# A nanobody against a stress-response A/B barrel protein

Our starting design was a 112-residue nanobody, and the model could not place it on its target with any confidence. That target was a stress-response A/B barrel domain-containing protein from Sulfoacidibacillus, possibly just one domain of it. All structures and outcomes here were computed rather than measured, with binding judged by a model's interface score.

Target sequence: MVEHVVLIKWKADVSEAEKQHLLESLKALRDQIEGIQELRVGHNFSARSLGYDAGLVVTFADVESLSSYGPHPLHQKVAVRLNQAADLLALDFHPL

Starting nanobody: EVQLVESGGGLVQAGGSLRLSCVASGITVSDNDFAWYRQPPGNERDWVATIRGDQTFYADSVKGRFTVSRDNAKNTLYLQMNSLEPEDTATYYCWDWDEYIWGQGTLVTVSS

Structure prediction before any mutation:
Amino acid sequence: MVEHVVLIKWKADVSEAEKQHLLESLKALRDQIEGIQELRVGHNFSARSLGYDAGLVVTFADVESLSSYGPHPLHQKVAVRLNQAADLLALDFHPL
Amino acid sequence: EVQLVESGGGLVQAGGSLRLSCVASGITVSDNDFAWYRQPPGNERDWVATIRGDQTFYADSVKGRFTVSRDNAKNTLYLQMNSLEPEDTATYYCWDWDEYIWGQGTLVTVSS
Repeated sequence: MVEHVVLIKWKADVSEAEKQHLLESLKALRDQIEGIQELRVGHNFSARSLGYDAGLVVTFADVESLSSYGPHPLHQKVAVRLNQAADLLALDFHPL
Repeated sequence: EVQLVESGGGLVQAGGSLRLSCVASGITVSDNDFAWYRQPPGNERDWVATIRGDQTFYADSVKGRFTVSRDNAKNTLYLQMNSLEPEDTATYYCWDWDEYIWGQGTLVTVSS
């Protein structure tokens, strides 16, 4: 099992409409891409976050499923725009 | 401009070996995570191998036969393919996980 975690810090010039669109687009991937076991995205409410505004957690069965997700056309469409709109920090781990 | 350029593909007999190269420009290969994918004729792209820091991961179909590596001095990724089989015939692509870009691909044909 692999947990794919992404922290999202929006750039200054990004509209609220674009932020909402990108988060909804990430959420929609759950039903569009095979191999996703769970997908959760949400707004940060913690003060101890170094300015990160949102988070994404995606659960995969294995590294192969994560590797199929990365270049998947529907993910790539969202990820390119997300990278342009935000500073991202990614973390992948096997649960202990 | 970030670019990935694959080379080293060609025709090889079953049982043979081939080394593919992916030369990166506009980025430093030691800073990013990369993977190799292949697209057999008439099929979808399949994951082959990933290199991430000092870790490597392989699809079951290539484990023990293929080795992914990088040469930071040449800013180049390699895929060493040994014990090639006709089922390995595909266009091979390198992929940058950080930039979300593909190379142009290099064709490998394995004849029986």

Numbering runs sequentially along each chain, without an antibody scheme. In each trial, a script made swaps in the best nanobody so far, which we will call the parent.

## Arg52→Leu

We begin in CDR2, where Arg52→Leu was inferior by the score. A long, charged side chain became a compact, nonpolar one, but neither design had a reliable pose, so contacts cannot tell us why.

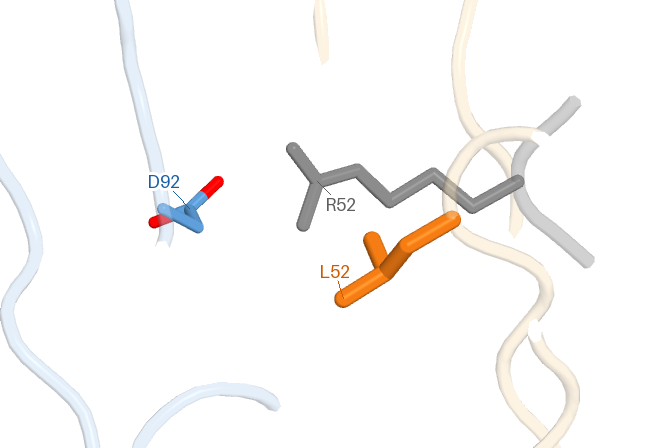
Arg52→Leu near target Asp92, with the old side chain gray, the new one orange and target residues blue. In every panel, a dashed line is a polar contact in that particular model; the text goes by what most predictions agree on, which may be fewer bonds.

## Phe57→Tyr/Tyr100→Asn

Phe57→Tyr/Tyr100→Asn was predicted to destabilize the complex. It added a hydroxyl in CDR2 and removed an aromatic ring from CDR3. The pose remained uncertain, and we cannot separate the effects of the swaps.

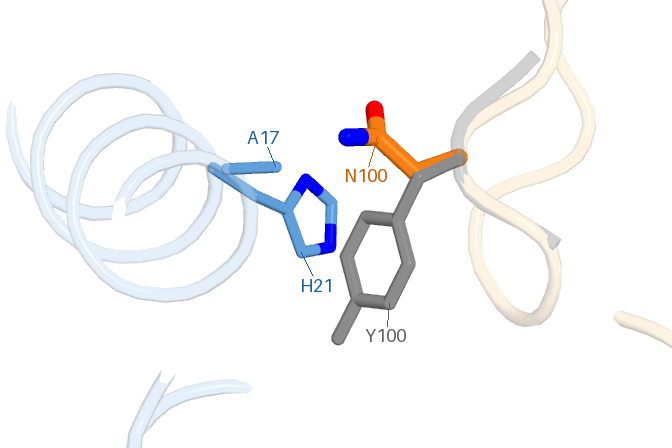
Tyr100→Asn with target Ala17 and His21, the old binder laid onto the new pose.

## Arg52→Phe

Arg52→Phe was superior by the score and became the parent. Now we had a credible pose, with the new ring against Leu66 in a target helix. Removing the charge was probably not the whole explanation, since leucine had done that too. In this background, the broad ring may have helped the nanobody settle.

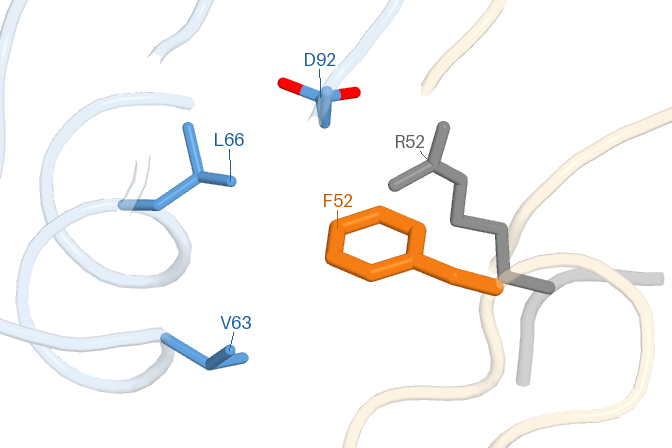
Arg52→Phe with target Val63, Leu66 and Asp92.

## Trp95→Leu

In CDR3, Trp95→Leu was predicted to destabilize the complex. Tryptophan had covered target Gly70 and Pro71, whereas leucine reached only the proline. The nanobody's Tyr100 picked up Gly70, but its Tyr37 lost Ser67. Glycine leaves the backbone exposed, and a wide, flat ring plausibly covers such a surface better.

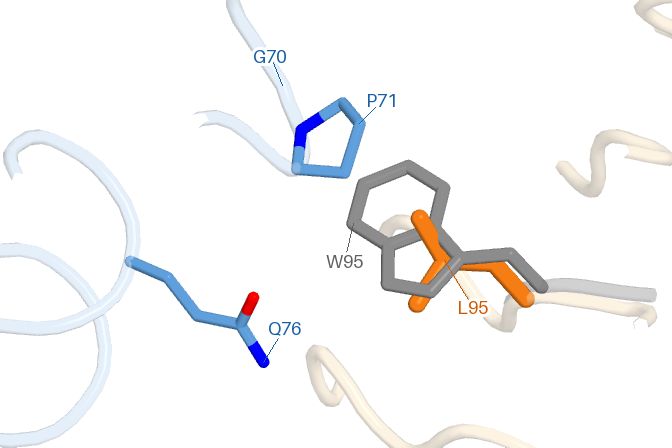
Trp95→Leu with target Gly70, Pro71 and Gln76.

## Trp97→Ser

Trp97→Ser proved inferior by the score. The indole ring had lain along target Leu66, Ser67 and Gly70, and serine made no lasting contact. It was probably too small to cover that helical face.

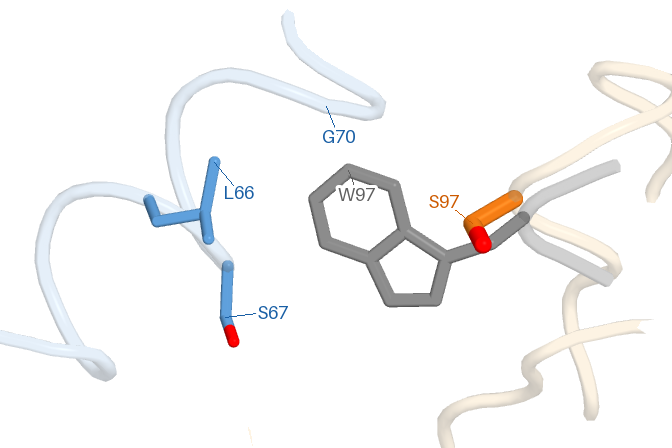
Trp97→Ser with target Leu66, Ser67 and Gly70.

## Trp95→Phe/Trp97→His

With Trp95→Phe/Trp97→His, the predicted destabilization was large. The tryptophans had together spanned the target from Leu66 to Pro71, and with smaller rings the pose became unreliable. Aromatic character alone was apparently insufficient, though we cannot divide the cost between the swaps.

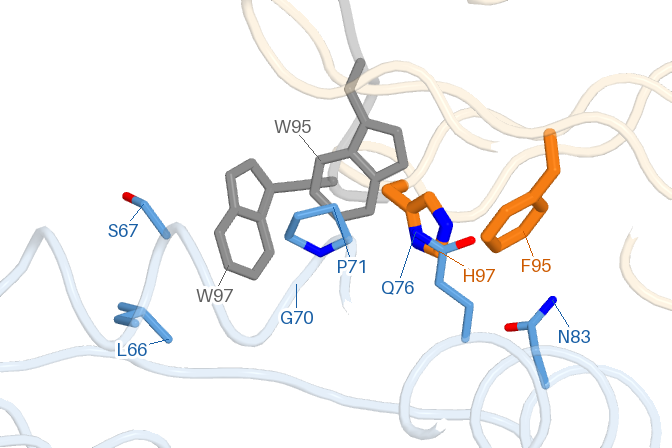
Trp95→Phe/Trp97→His with target Leu66, Ser67, Gly70, Pro71, Gln76 and Asn83.

## Phe57→Ser

Back in CDR2, Phe57→Ser left the score essentially unchanged, so the parent stayed. Serine touched target Val63, as phenylalanine had. This contact apparently did not need a large ring.

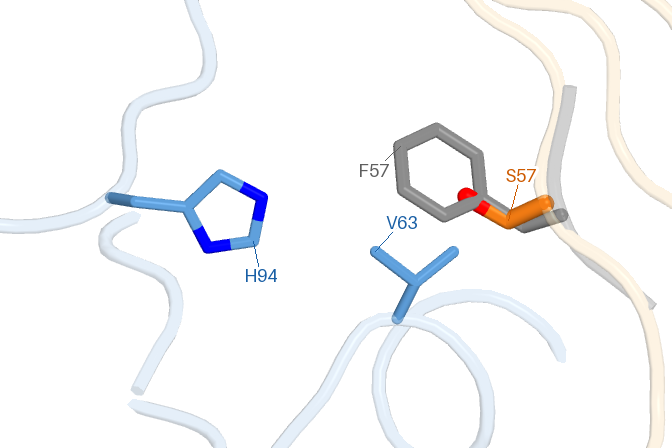
Phe57→Ser with target Val63 and His94.

## Phe57→Tyr/Tyr100→Arg

Phe57→Tyr/Tyr100→Arg was inferior by the score. Tyr57 kept target Val63 and added a hydrogen bond to His94. Arg100 kept Ala79, but lost the tyrosine's packing on Asn83 and its backbone hydrogen bond to Gln76. Meanwhile, the nanobody's Trp95 traded Gly70 for Gln76. The losses make position 100 our suspect, although this pair cannot establish that.

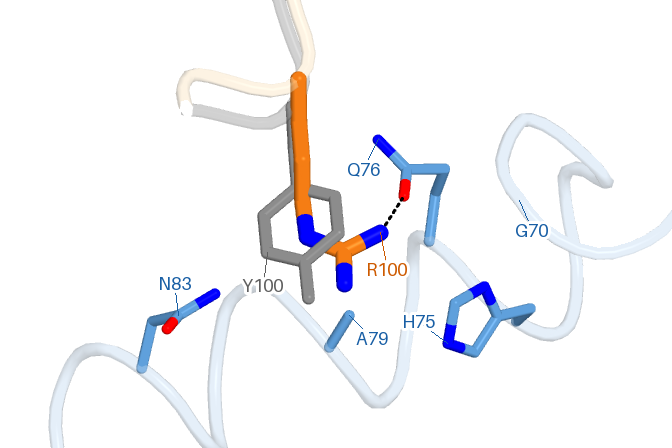
Tyr100→Arg with target Gly70, His75, Gln76, Ala79 and Asn83.

## Tyr100→Asn

On its own, Tyr100→Asn was predicted to destabilize the complex greatly. Tyrosine had rested on target Ala79 and Asn83 while its backbone bonded to Gln76; with asparagine, no dependable pose remained. Asparagine has the same backbone atoms, so we infer that the ring helped hold them in place.

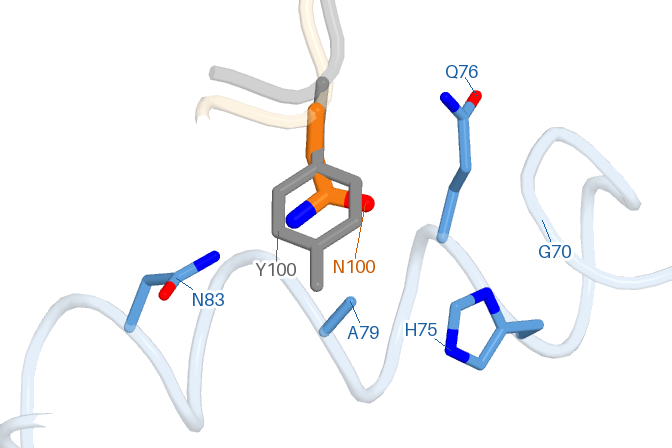
Tyr100→Asn with target Gly70, His75, Gln76, Ala79 and Asn83.

## Thr50→Leu

Thr50→Leu, in CDR2, was predicted to stabilize the complex and was carried forward. Yet threonine's hydrogen bond to target Ser67 disappeared, leucine only grazed Val63 and Ser67, and the nanobody's Phe52 came off Leu66. A nonpolar side chain may suit the neighborhood of Val63, but these contacts do not explain the gain.

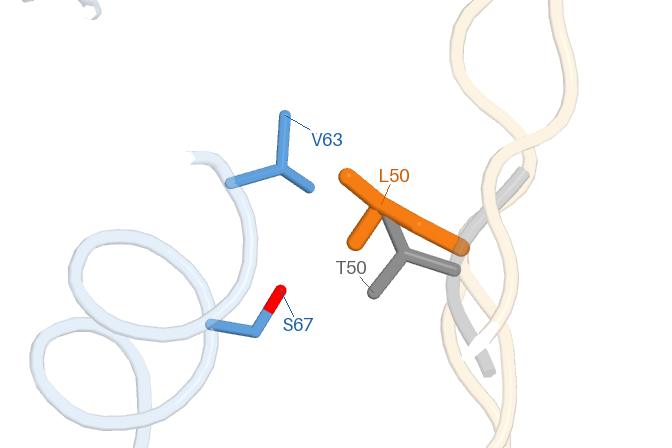
Thr50→Leu with target Val63 and Ser67.

## Asp98→Arg

The CDR3 charge reversal Asp98→Arg was superior by the score, giving us a new parent. Aspartate had only brushed target Asn83, whereas arginine hydrogen-bonded to it through the backbone. The nanobody's Glu99 also gained a hydrogen bond to Asn83, and Trp102 one to Gln76, while Tyr100 stopped packing against Gln76. No salt bridge appeared, so the benefit may have come from how the loop sat.

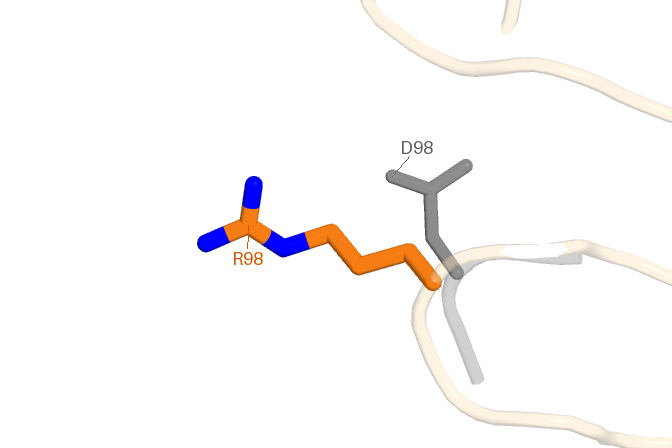
Asp98→Arg, with no target residue close enough to be drawn.

## Tyr100→Asn

In this parent, Tyr100→Asn was far inferior by the score. Tyrosine had packed against target Ala79, Val80 and Asn83, with its backbone bonded to Gln76. Asparagine merely skimmed Gln76 and Val80. Although Leu50 gained packing on Ser67, the nanobody lost the hydrogen bonds from Trp47 to Ser67 and Glu99 to Asn83, and Trp95's packing on Gln76. The tyrosine thus seemed to support contacts well beyond its own.

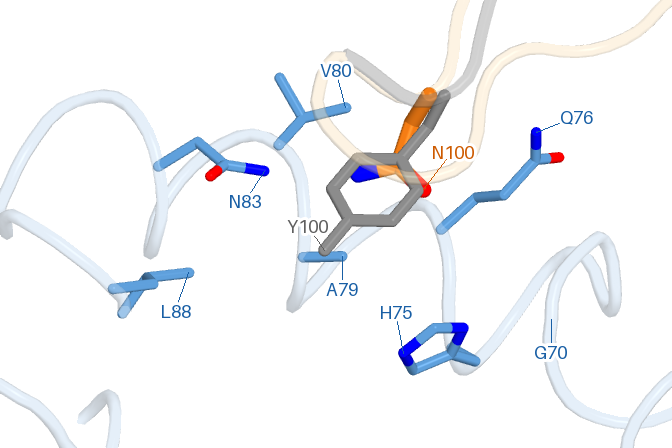
Tyr100→Asn with target Gly70, His75, Gln76, Ala79, Val80, Asn83 and Leu88.

## Phe57→Pro

For Phe57→Pro, the prediction was a less stable complex. Both residues touched target Val63, so the contacts leave this unexplained. Since serine had been tolerated, proline's rigid backbone and missing amide hydrogen are likelier causes than its size.

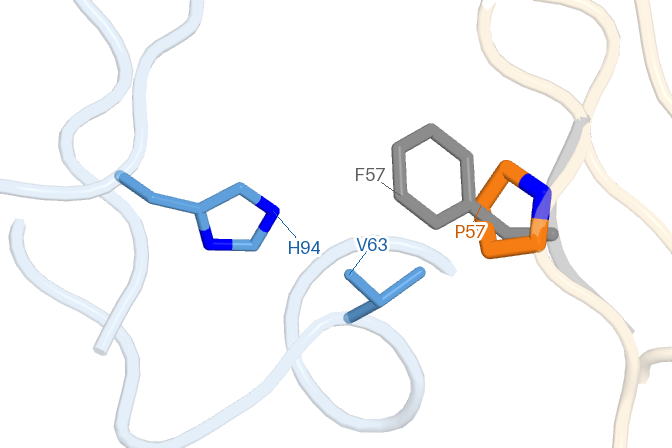
Phe57→Pro with target Val63 and His94.

## Trp95→Ser/Arg98→His

Trp95→Ser/Arg98→His was predicted to destabilize the complex severely. Trp95 had covered target Gly70, Pro71 and Gln76 and hydrogen-bonded to the glutamine, while Arg98 had its backbone bond to Asn83. The variant could not be placed reliably. Losing the indole fits the earlier leucine result, but histidine may have contributed too.

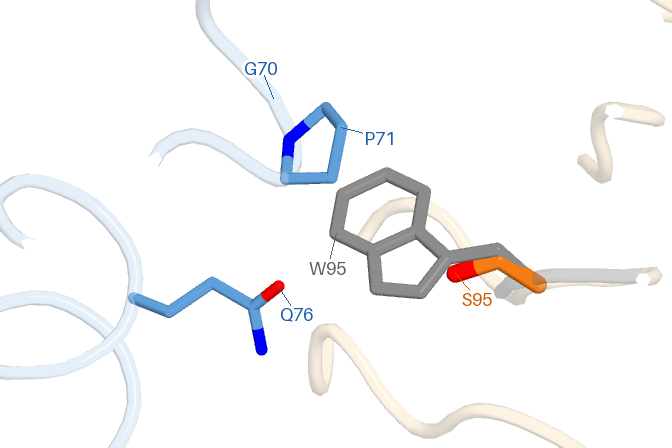
Trp95→Ser with target Gly70, Pro71 and Gln76, the variant laid onto the earlier design's pose.

## Phe52→Gly/Glu99→Arg

Phe52→Gly/Glu99→Arg came out superior by the score, and both swaps were kept. Phe52 had by now been resting on target Leu66 and Asp92, and glycine made no stable contact. Arg99 only grazed Asn83, where glutamate had hydrogen-bonded. Elsewhere, though, the nanobody's Trp97 reached His4 on a target strand, and Tyr100 packed against Gln76 again. Perhaps CDR3 seated itself better. We cannot credit either swap alone, but the ring at 52 was dispensable in this combination.

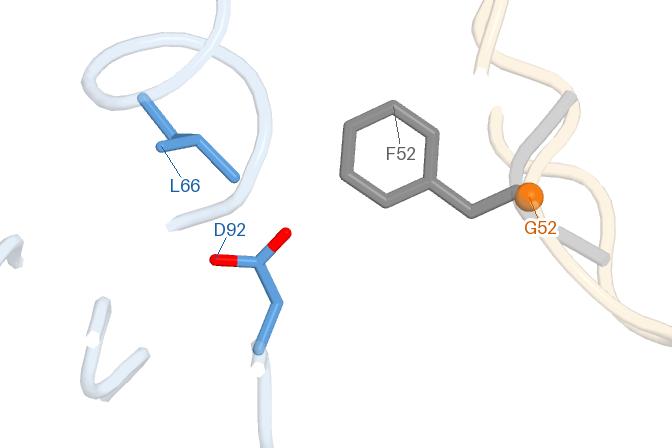
Phe52→Gly with target Leu66 and Asp92.

## Phe57→Tyr

By itself, Phe57→Tyr made no appreciable difference to the score, and the parent was retained. Tyrosine kept target Val63 and added packing and a hydrogen bond with His94, in a loop. A new hydrogen bond may simply replace one to water, which could explain the lack of gain.

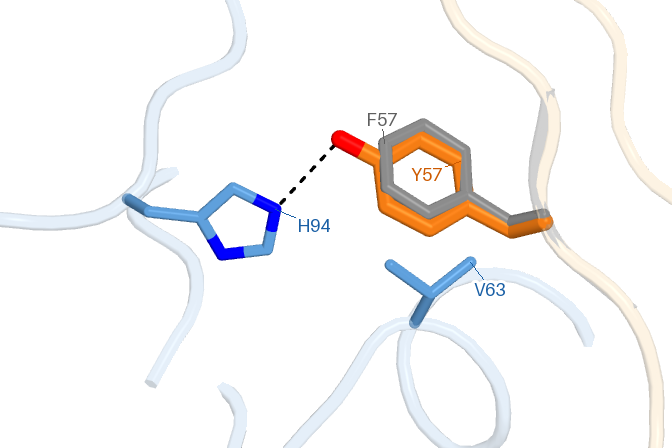
Phe57→Tyr with target Val63 and His94.

## Tyr100→Asp

Tyr100→Asp was far inferior by the score. Tyrosine had lain against target Gln76, Ala79 and Val80, with its backbone bond to Gln76, and aspartate left no trustworthy pose. A short, charged side chain is probably a poor cover for this partly nonpolar helical surface.

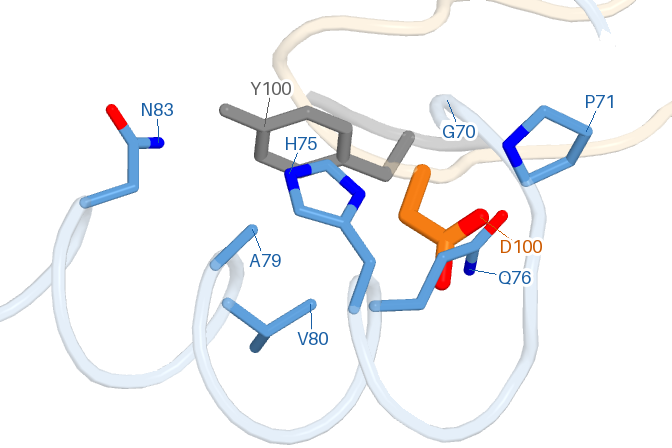
Tyr100→Asp with target Gly70, Pro71, His75, Gln76, Ala79, Val80 and Asn83, the variant laid onto the earlier design's pose.

## What this target wants from a binder

The best design overall carried Thr50→Leu/Arg52→Gly/Asp98→Arg/Glu99→Arg. It was far superior to the start by the score, and its predicted interface was confident.

Final nanobody: EVQLVESGGGLVQAGGSLRLSCVASGITVSDNDFAWYRQPPGNERDWVALIGGDQTFYADSVKGRFTVSRDNAKNTLYLQMNSLEPEDTATYYCWDWRRYIWGQGTLVTVSS

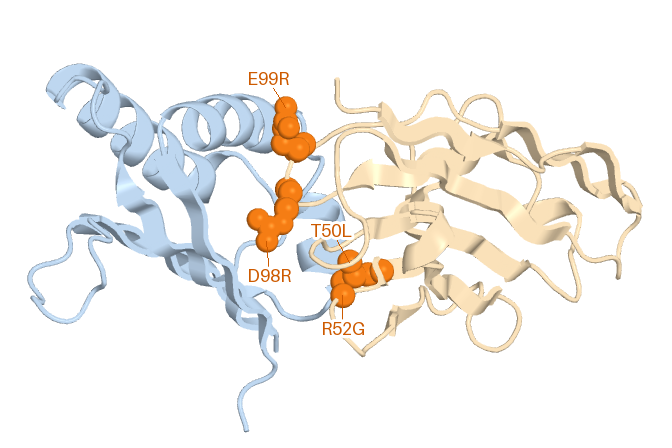
The whole final complex, with the target pale blue, the binder pale orange and side chains that differ from the start as orange spheres.

So what do the predictions favor? Above all, large aromatic side chains in CDR3, laid over the target's helices. Trp95 covered Gly70, Pro71 and Gln76; Trp97 covered His4, Leu66 and Gly70; and Tyr100 lay on Gln76, Ala79 and Val80. Trp95 and the backbone of Tyr100 also hydrogen-bonded to Gln76.

The nanobody's framework extended this surface, although it was never varied. Tyr37 and Trp47 both hydrogen-bonded to target Ser67, Tyr37 and Trp102 rested on Pro71, and Trp47 reached Val63 and Glu64.

Around that core, the predictions favor leucine at binder position 50, which ended up against Val63, and arginine over aspartate at 98, with a backbone bond to Asn83. Gly52 and Arg99 were supported only as a pair. Position 57 accepted phenylalanine, tyrosine or serine about equally. The nanobody's Asp33 remained near the like-charged target Asp92, a possible repulsion that went untested.

The predictions argue against proline at 57 and, most of all, against giving up the large rings at 95, 97 and 100, whose replacement by smaller polar residues was consistently predicted to weaken binding.